The target is the EAL domain of a class I c-di-GMP-specific phosphodiesterase (or its enzymatically inactive variant) from the Terrabacteria group.

Target sequence: MSEFLNTAENISVYGFAASDLNKALQNNEFALHYQPQVSAKTGAMVGFEALIRWNHPMFGLIAPGDFIPLAEESGFILQMGDWVVKTACEQIKQWHLRFGKGLKVAVNLSIKQFSDQLLVENIKNALENTGLDPHYLELELTESVTGNMELIMNTVKKLKALGVGISIDDFGRGYSSLYFLKELEIDKLKLDRSFIIDIHKKKDQTIVQSMLLMAKGLKLEVVAEGIETKEQMEIFAKECDYLQGFYICKPLPKREIEKLLRKRVRAS

Starting nanobody, numbered sequentially along the chain: QVQLQESGGGLVQAGGSLRLSCAASGSILTINGITWYRQAPGKQREWVATMLGSGFTDYASSVEGRFTLSRDNAKNTVYLQMNSLKPEDTAVYYCNLEKSGRSYWGQGTQVTVSS

A model of the two together, with the target as the first chain:
Amino acid sequence: MSEFLNTAENISVYGFAASDLNKALQNNEFALHYQPQVSAKTGAMVGFEALIRWNHPMFGLIAPGDFIPLAEESGFILQMGDWVVKTACEQIKQWHLRFGKGLKVAVNLSIKQFSDQLLVENIKNALENTGLDPHYLELELTESVTGNMELIMNTVKKLKALGVGISIDDFGRGYSSLYFLKELEIDKLKLDRSFIIDIHKKKDQTIVQSMLLMAKGLKLEVVAEGIETKEQMEIFAKECDYLQGFYICKPLPKREIEKLLRKRVRAS
Amino acid sequence: QVQLQESGGGLVQAGGSLRLSCAASGSILTINGITWYRQAPGKQREWVATMLGSGFTDYASSVEGRFTLSRDNAKNTVYLQMNSLKPEDTAVYYCNLEKSGRSYWGQGTQVTVSS
């Protein structure tokens, strides 16, 4: 019964512990997949969201839902998050050198990472060590923030001073949405997927229209993510600046993205 | 402003090794990256390997495990060590350097791998 301390919470379906995540990082078992984002107006690719994957030697490809909660609870998310930022910056810079500049990369930032006194310095170092212009890096925060808003505000201010973009993910899902817009210096909103799914409901239409009006007044760009059907794409292409979702392109490993990038260069 | 000169090519039998050099006319301490390409007759130029200023490296799958990038900052030179060479590695090899947002190309060096 003394083993409950290591297994009490956040053990995944696979029975992983935090030490398994540390071994995975040391053994280069993590990789990033990249999901294209496109201009709603032109359909042209404008960037990617970087999404962590675990290439487990026994279980194959493991999605983040099966290990990120463990990483957050254990505190390993700090090391994992630093690796994600570094890897995304290196990858997008390499693609800039090979295929030309212009494409951005977005990286998810867990609220637990705000407790790391080295967060801003580590991101600064990732940008400096690659020579990536900060405008090509975007950090995605979830709206579901509970806790020290002063710490979040101060950290966001420091991140913006580096020149990176800040976006709020899952916007409209939490109770703090308007306060975030009031207090945080952000560039972009990502609409919560539930509004994309429910867009035919009149209540959801009214809420989305109000959010879009507010974003326009605040000069914020809007992404519709989770686009899964042609009908959703057609509706949100009229209302948003950018689109993302499986109907457009699923997350792909780097070599599959490079096939798309080679085609893009040849067509232009 | 920056001039690049590739060297170290030549004729080698399959299984052999060559080391290509890309010498820059100025300092490489603050480069954004170095990229090697190759072009066989009648084919499109293809990417071989990239080294970022940070030391990050990546390689085309056709050469991974056989080719290695390195640099000597004092000599302002980047190297491509090519081991276990195959006839399909036969090409003109070009280095491309990016510094301060500007891209520079060398004139290329011929590598020929005989069976």

All structures were generated by a model, and the effects on binding were predicted from those interfaces rather than measured.

The first variant, Phe56Ile/Gly101Lys, was predicted to bind far worse than the starting design. In the binder's CDR2, Phe56 had packed against target Glu90 and Gln94, while Gly101 in CDR3 had only grazed target Lys101. The variant could not be placed reliably on the target. Losing the aromatic ring or bringing two lysines together could each have hurt, but the edits were not tested separately.

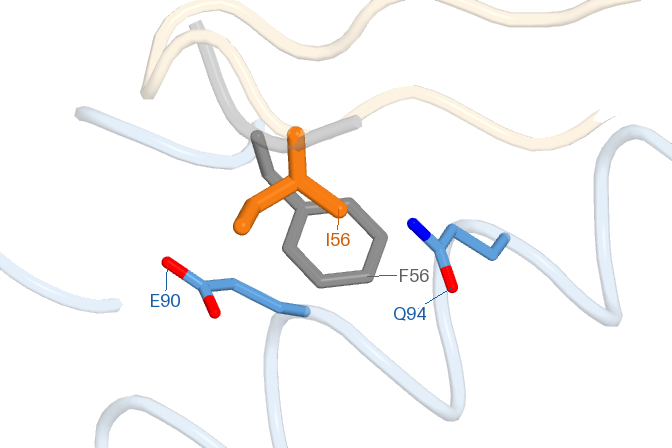
Phe56Ile with target Glu90 and Gln94, showing the old side chain in gray, the new one in orange and target residues in blue. These views use one predicted model apiece and draw its polar contacts as dashes; the text goes by what most predictions agree on, which may be fewer bonds.

Asp58Thr also gave far worse predicted binding. Asp58, in CDR2, had formed salt bridges with target Lys254 and Arg255 and a hydrogen bond to Gln94, and without it no dependable pose emerged. Neutral threonine cannot form salt bridges, which suggests that the charge was valuable despite the like charge of target Glu258 nearby.

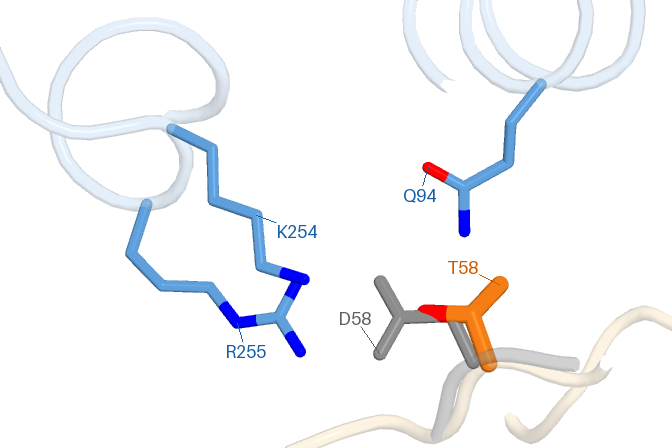
Asp58Thr laid onto the earlier design's pose, with target Gln94, Lys254 and Arg255.

With Leu52Val, the nanobody was predicted to bind better. Leu52, in CDR2, had rested against target Glu90 and Lys93. Valine touched Lys93, Gln94 and Thr130, and the binder's Thr50 gained contact with target Leu97. The shorter nonpolar side chain may have let this part of the binder settle more snugly against the helices. This variant became the baseline.

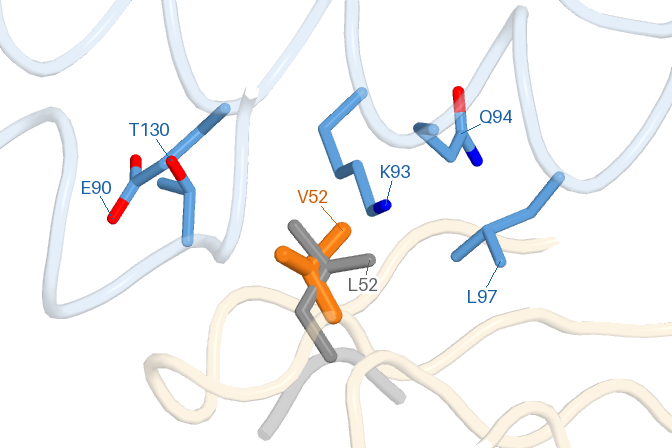
Leu52Val with target Glu90, Lys93, Gln94, Leu97 and Thr130.

Val52Phe was predicted to bind far worse than the new baseline. Valine's packing against target Lys93, Gln94 and Thr130 gave way to an uncertain binding arrangement. A rigid aromatic ring was probably too large for the space between those residues.

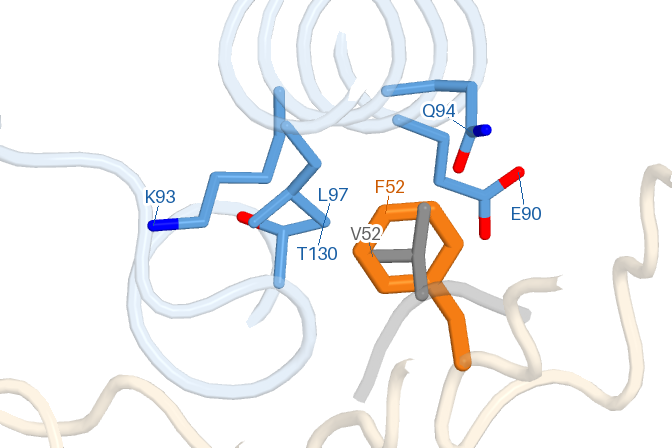
Val52Phe with target Glu90, Lys93, Gln94, Leu97 and Thr130.

Predicted binding was likewise far worse for Val52Ser, and the model found no convincing complex. Serine is small and polar, with little of the carbon surface that valine had laid against target Lys93, Gln94 and Thr130. Small size alone did not seem to be enough.

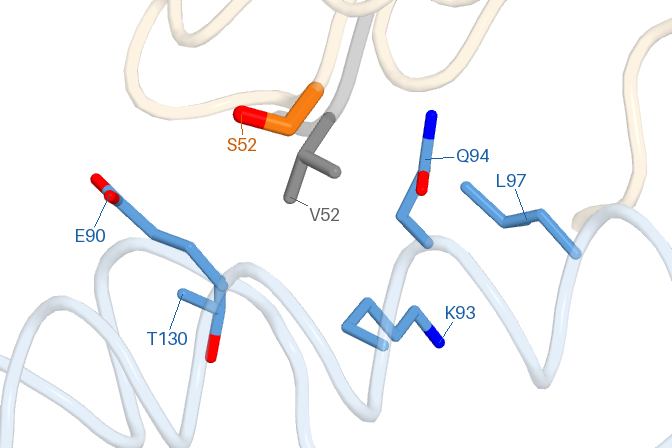
Val52Ser laid onto the earlier design's pose, with target Glu90, Lys93, Gln94, Leu97 and Thr130.

The double edit Ser54Ala/Asp58Gln was expected to bind far worse. In the baseline, CDR2 residue Ser54 hydrogen-bonded to target Glu90 and lay against Asn129, with which it shared a backbone hydrogen bond. Asp58 paired with target Lys254 and Arg255. The edits removed a hydroxyl and a negative charge, and left no trustworthy pose. The result agreed with Asp58Thr, so the lost charge may have been sufficient, and the cost of alanine remained unknown.

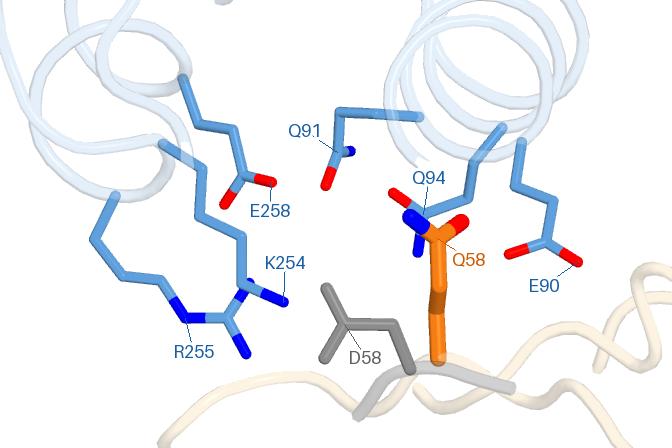
Asp58Gln laid onto the earlier design's pose, with target Glu90, Gln91, Gln94, Lys254, Arg255 and Glu258.

For Val52Asp, the prediction was far worse binding. Aspartate might in principle have paired with target Lys93, one of valine's packing partners, but the variant found no well-defined place on the target. Partly burying a carboxylate is costly, and target Glu90 was close enough that repulsion may have added to the penalty.

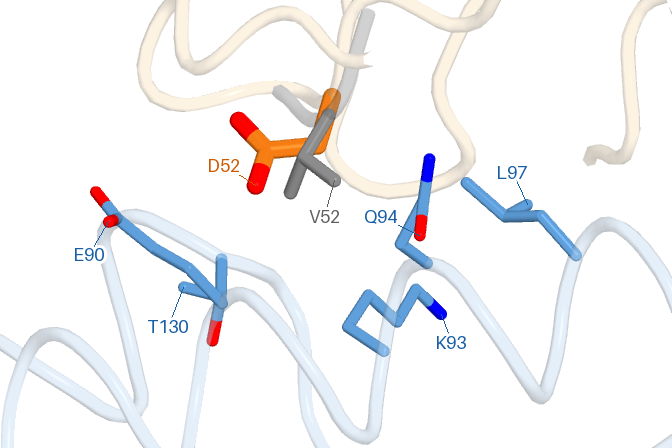
Val52Asp laid onto the earlier design's pose, with target Glu90, Lys93, Gln94, Leu97 and Thr130.

Gly33His, in CDR1, was predicted to bind far worse. Glycine had made only glancing contact with target Leu97. Histidine packed against that leucine, but the binder's Thr50 lost its own contact with it. The ring may have crowded a close-fitting area, although this exchange of contacts does not fully explain so large a drop.

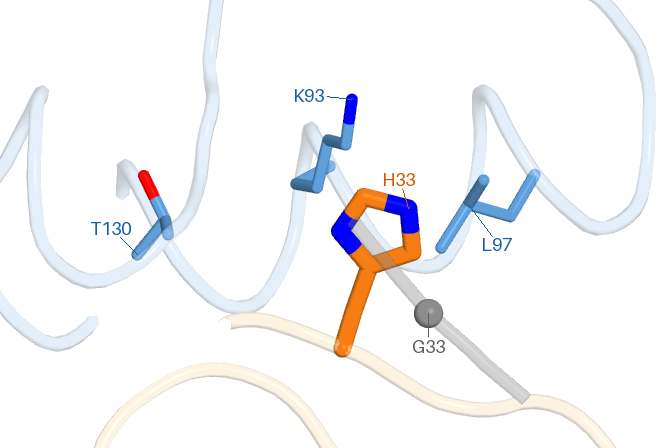
Gly33His with target Lys93, Leu97 and Thr130.

Thr50Met left the nanobody with far worse predicted binding. Thr50, in CDR2, had sat against target Gln94 and Leu97, whereas the methionine variant could not be positioned with confidence. Methionine is often a good partner for leucine, but its longer side chain probably lacked room here.

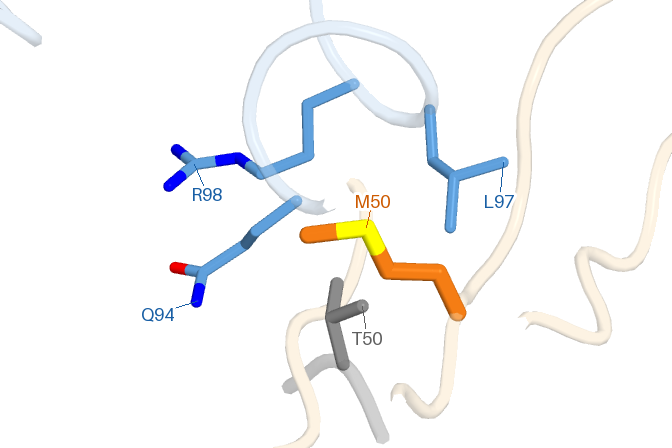
Thr50Met with target Gln94, Leu97 and Arg98.

Val52Ile was predicted to bind worse, though by less than the other replacements of this valine. Isoleucine kept the contacts with target Lys93, Gln94 and Thr130 and also reached Glu90 and Leu97. However, the binder's Thr50 no longer packed against Leu97, and its Glu98 lost a salt bridge to Lys93. One extra carbon apparently won local contacts at the expense of neighboring ones, consistent with a site that suits a nonpolar group of about valine's size.

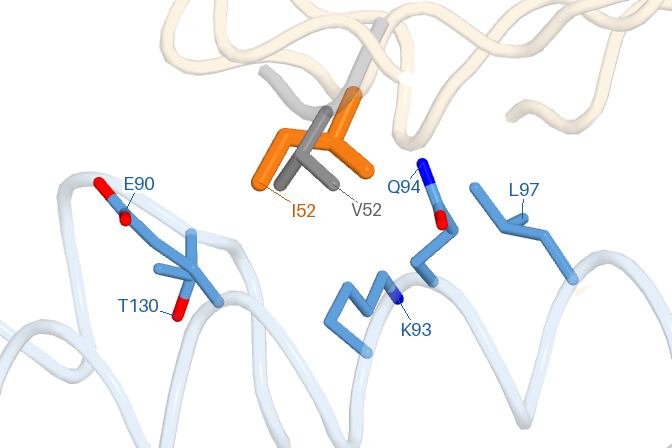
Val52Ile with target Glu90, Lys93, Gln94, Leu97 and Thr130.

Phe56Tyr was predicted to bind better. In the baseline, the phenylalanine ring packed only against target Glu90. Tyrosine lay against both Glu90 and Gln94 and formed hydrogen bonds to Gln91 and Lys254. Keeping the ring while adding a hydroxyl plausibly suited a surface that offers both side-chain carbons for packing and polar groups for hydrogen bonding. The edit joined Leu52Val in the baseline.

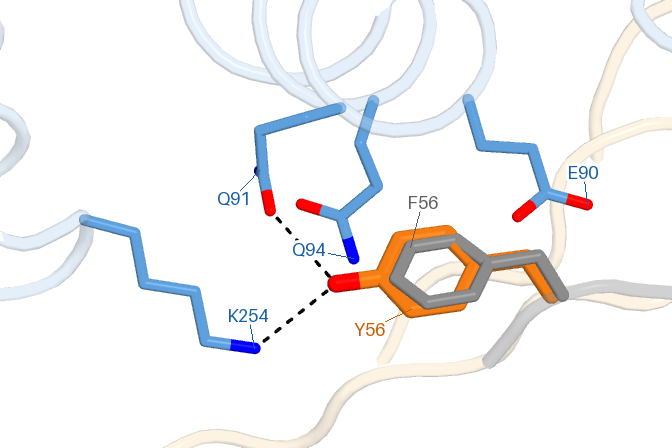
Phe56Tyr with target Glu90, Gln91, Gln94 and Lys254.

Better binding was also predicted for Ile31Val/Ser103Thr. Neither position, in CDR1 and CDR3 respectively, held a steady contact with the target before or after. Elsewhere, the binder's Asn32 gained packing against target Thr130 and Gly131, and Tyr56 gained a backbone hydrogen bond to Gln94, while Val52 lost touch with Thr130. The benefit may have come indirectly through loop shape, and it could not be assigned to either edit. Both were carried into the baseline.

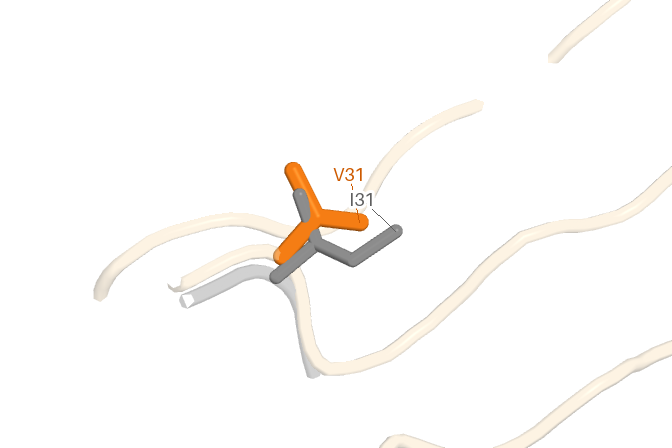
Ile31Val, with no target residue close enough to be drawn.

Gly53Phe/Glu98Asp was predicted to bind far worse. In CDR2, Gly53 had skimmed target Asn129 and Thr130, and phenylalanine only brushed those residues and Glu128. In CDR3, Glu98 had formed salt bridges with target Lys93 and Lys101. Aspartate kept its packing against Leu97 but made neither bridge, presumably because it was too short. The binder also lost packing between Asn32 and target Thr130, Thr50 and target Arg98, and Ser54 and target Glu90. Either edit could have contributed.

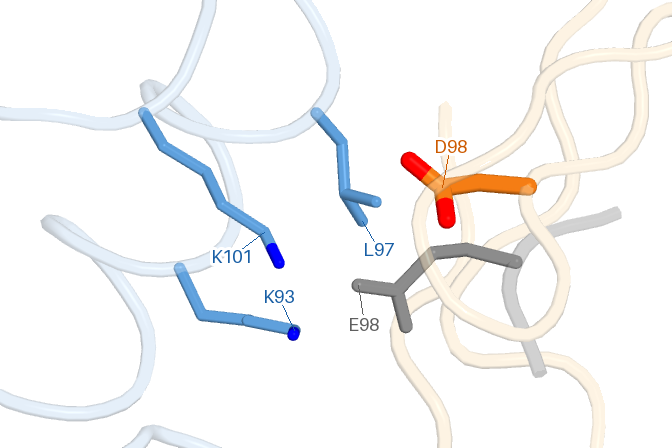
Glu98Asp with target Lys93, Leu97 and Lys101.

Far worse binding was predicted for Gly53Ile/Tyr59Phe. Both CDR2 residues had been in only light contact with the target, Gly53 with Asn129 and Thr130, and Tyr59 with Arg255. The variant had no reliable pose, which those faint contacts do little to explain. The loop may need glycine's flexibility or small size at position 53, but that residue was never changed alone.

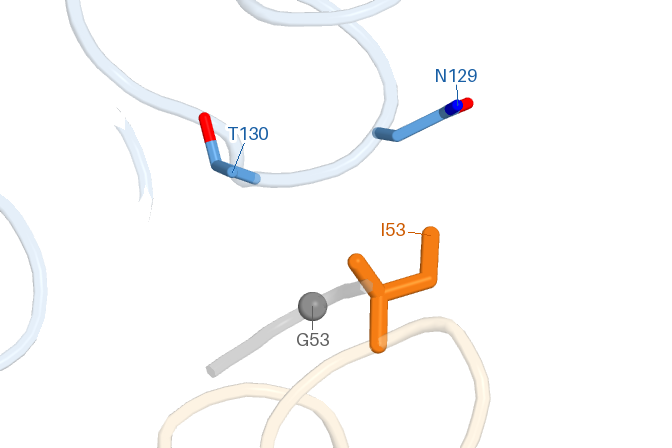
Gly53Ile laid onto the earlier design's pose, with target Asn129 and Thr130.

The best design overall carried Ile31Val/Leu52Val/Phe56Tyr/Ser103Thr. It was predicted to bind far better than the starting nanobody, with a confidently modelled interface.

Final sequence: QVQLQESGGGLVQAGGSLRLSCAASGSILTVNGITWYRQAPGKQREWVATMVGSGYTDYASSVEGRFTLSRDNAKNTVYLQMNSLKPEDTAVYYCNLEKSGRTYWGQGTQVTVSS

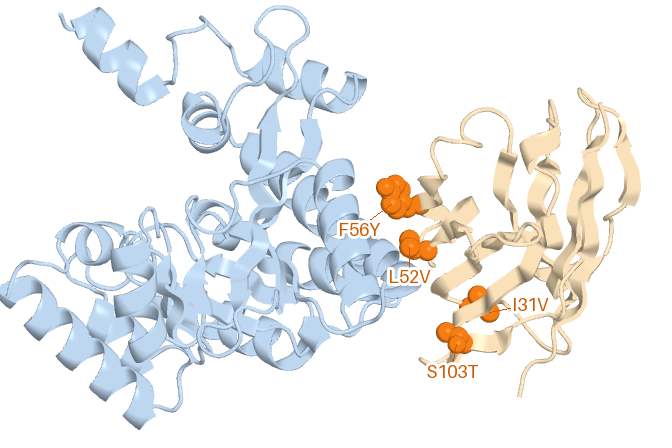
The final complex, with the target in pale blue, the binder in pale orange and side chains that differ from the start as orange spheres.

For this target, the predictions favored an interface built mainly on CDR2, with compact side chains against the helix running from target Glu90 to Arg98. Binder position 52 did best with valine, and position 50 with threonine rather than methionine. Position 56 favored tyrosine, whose ring packed while it hydrogen-bonded to target Gln91 and Lys254. Position 58 appeared to need a negative charge facing target Lys254 and Arg255.

The favored design also kept Glu98, long enough to reach target Lys93 and Lys101, and Ser54, hydrogen-bonded to target Glu90 and Asn129, although neither was tested alone. Binder Asn32 against target Thr130 and Gly131, and framework Trp47 against target Arg98, completed the interface. The predictions argued against larger, polar or charged residues at binder position 52, neutralizing position 58, and adding bulk at 33, 50 and possibly 53.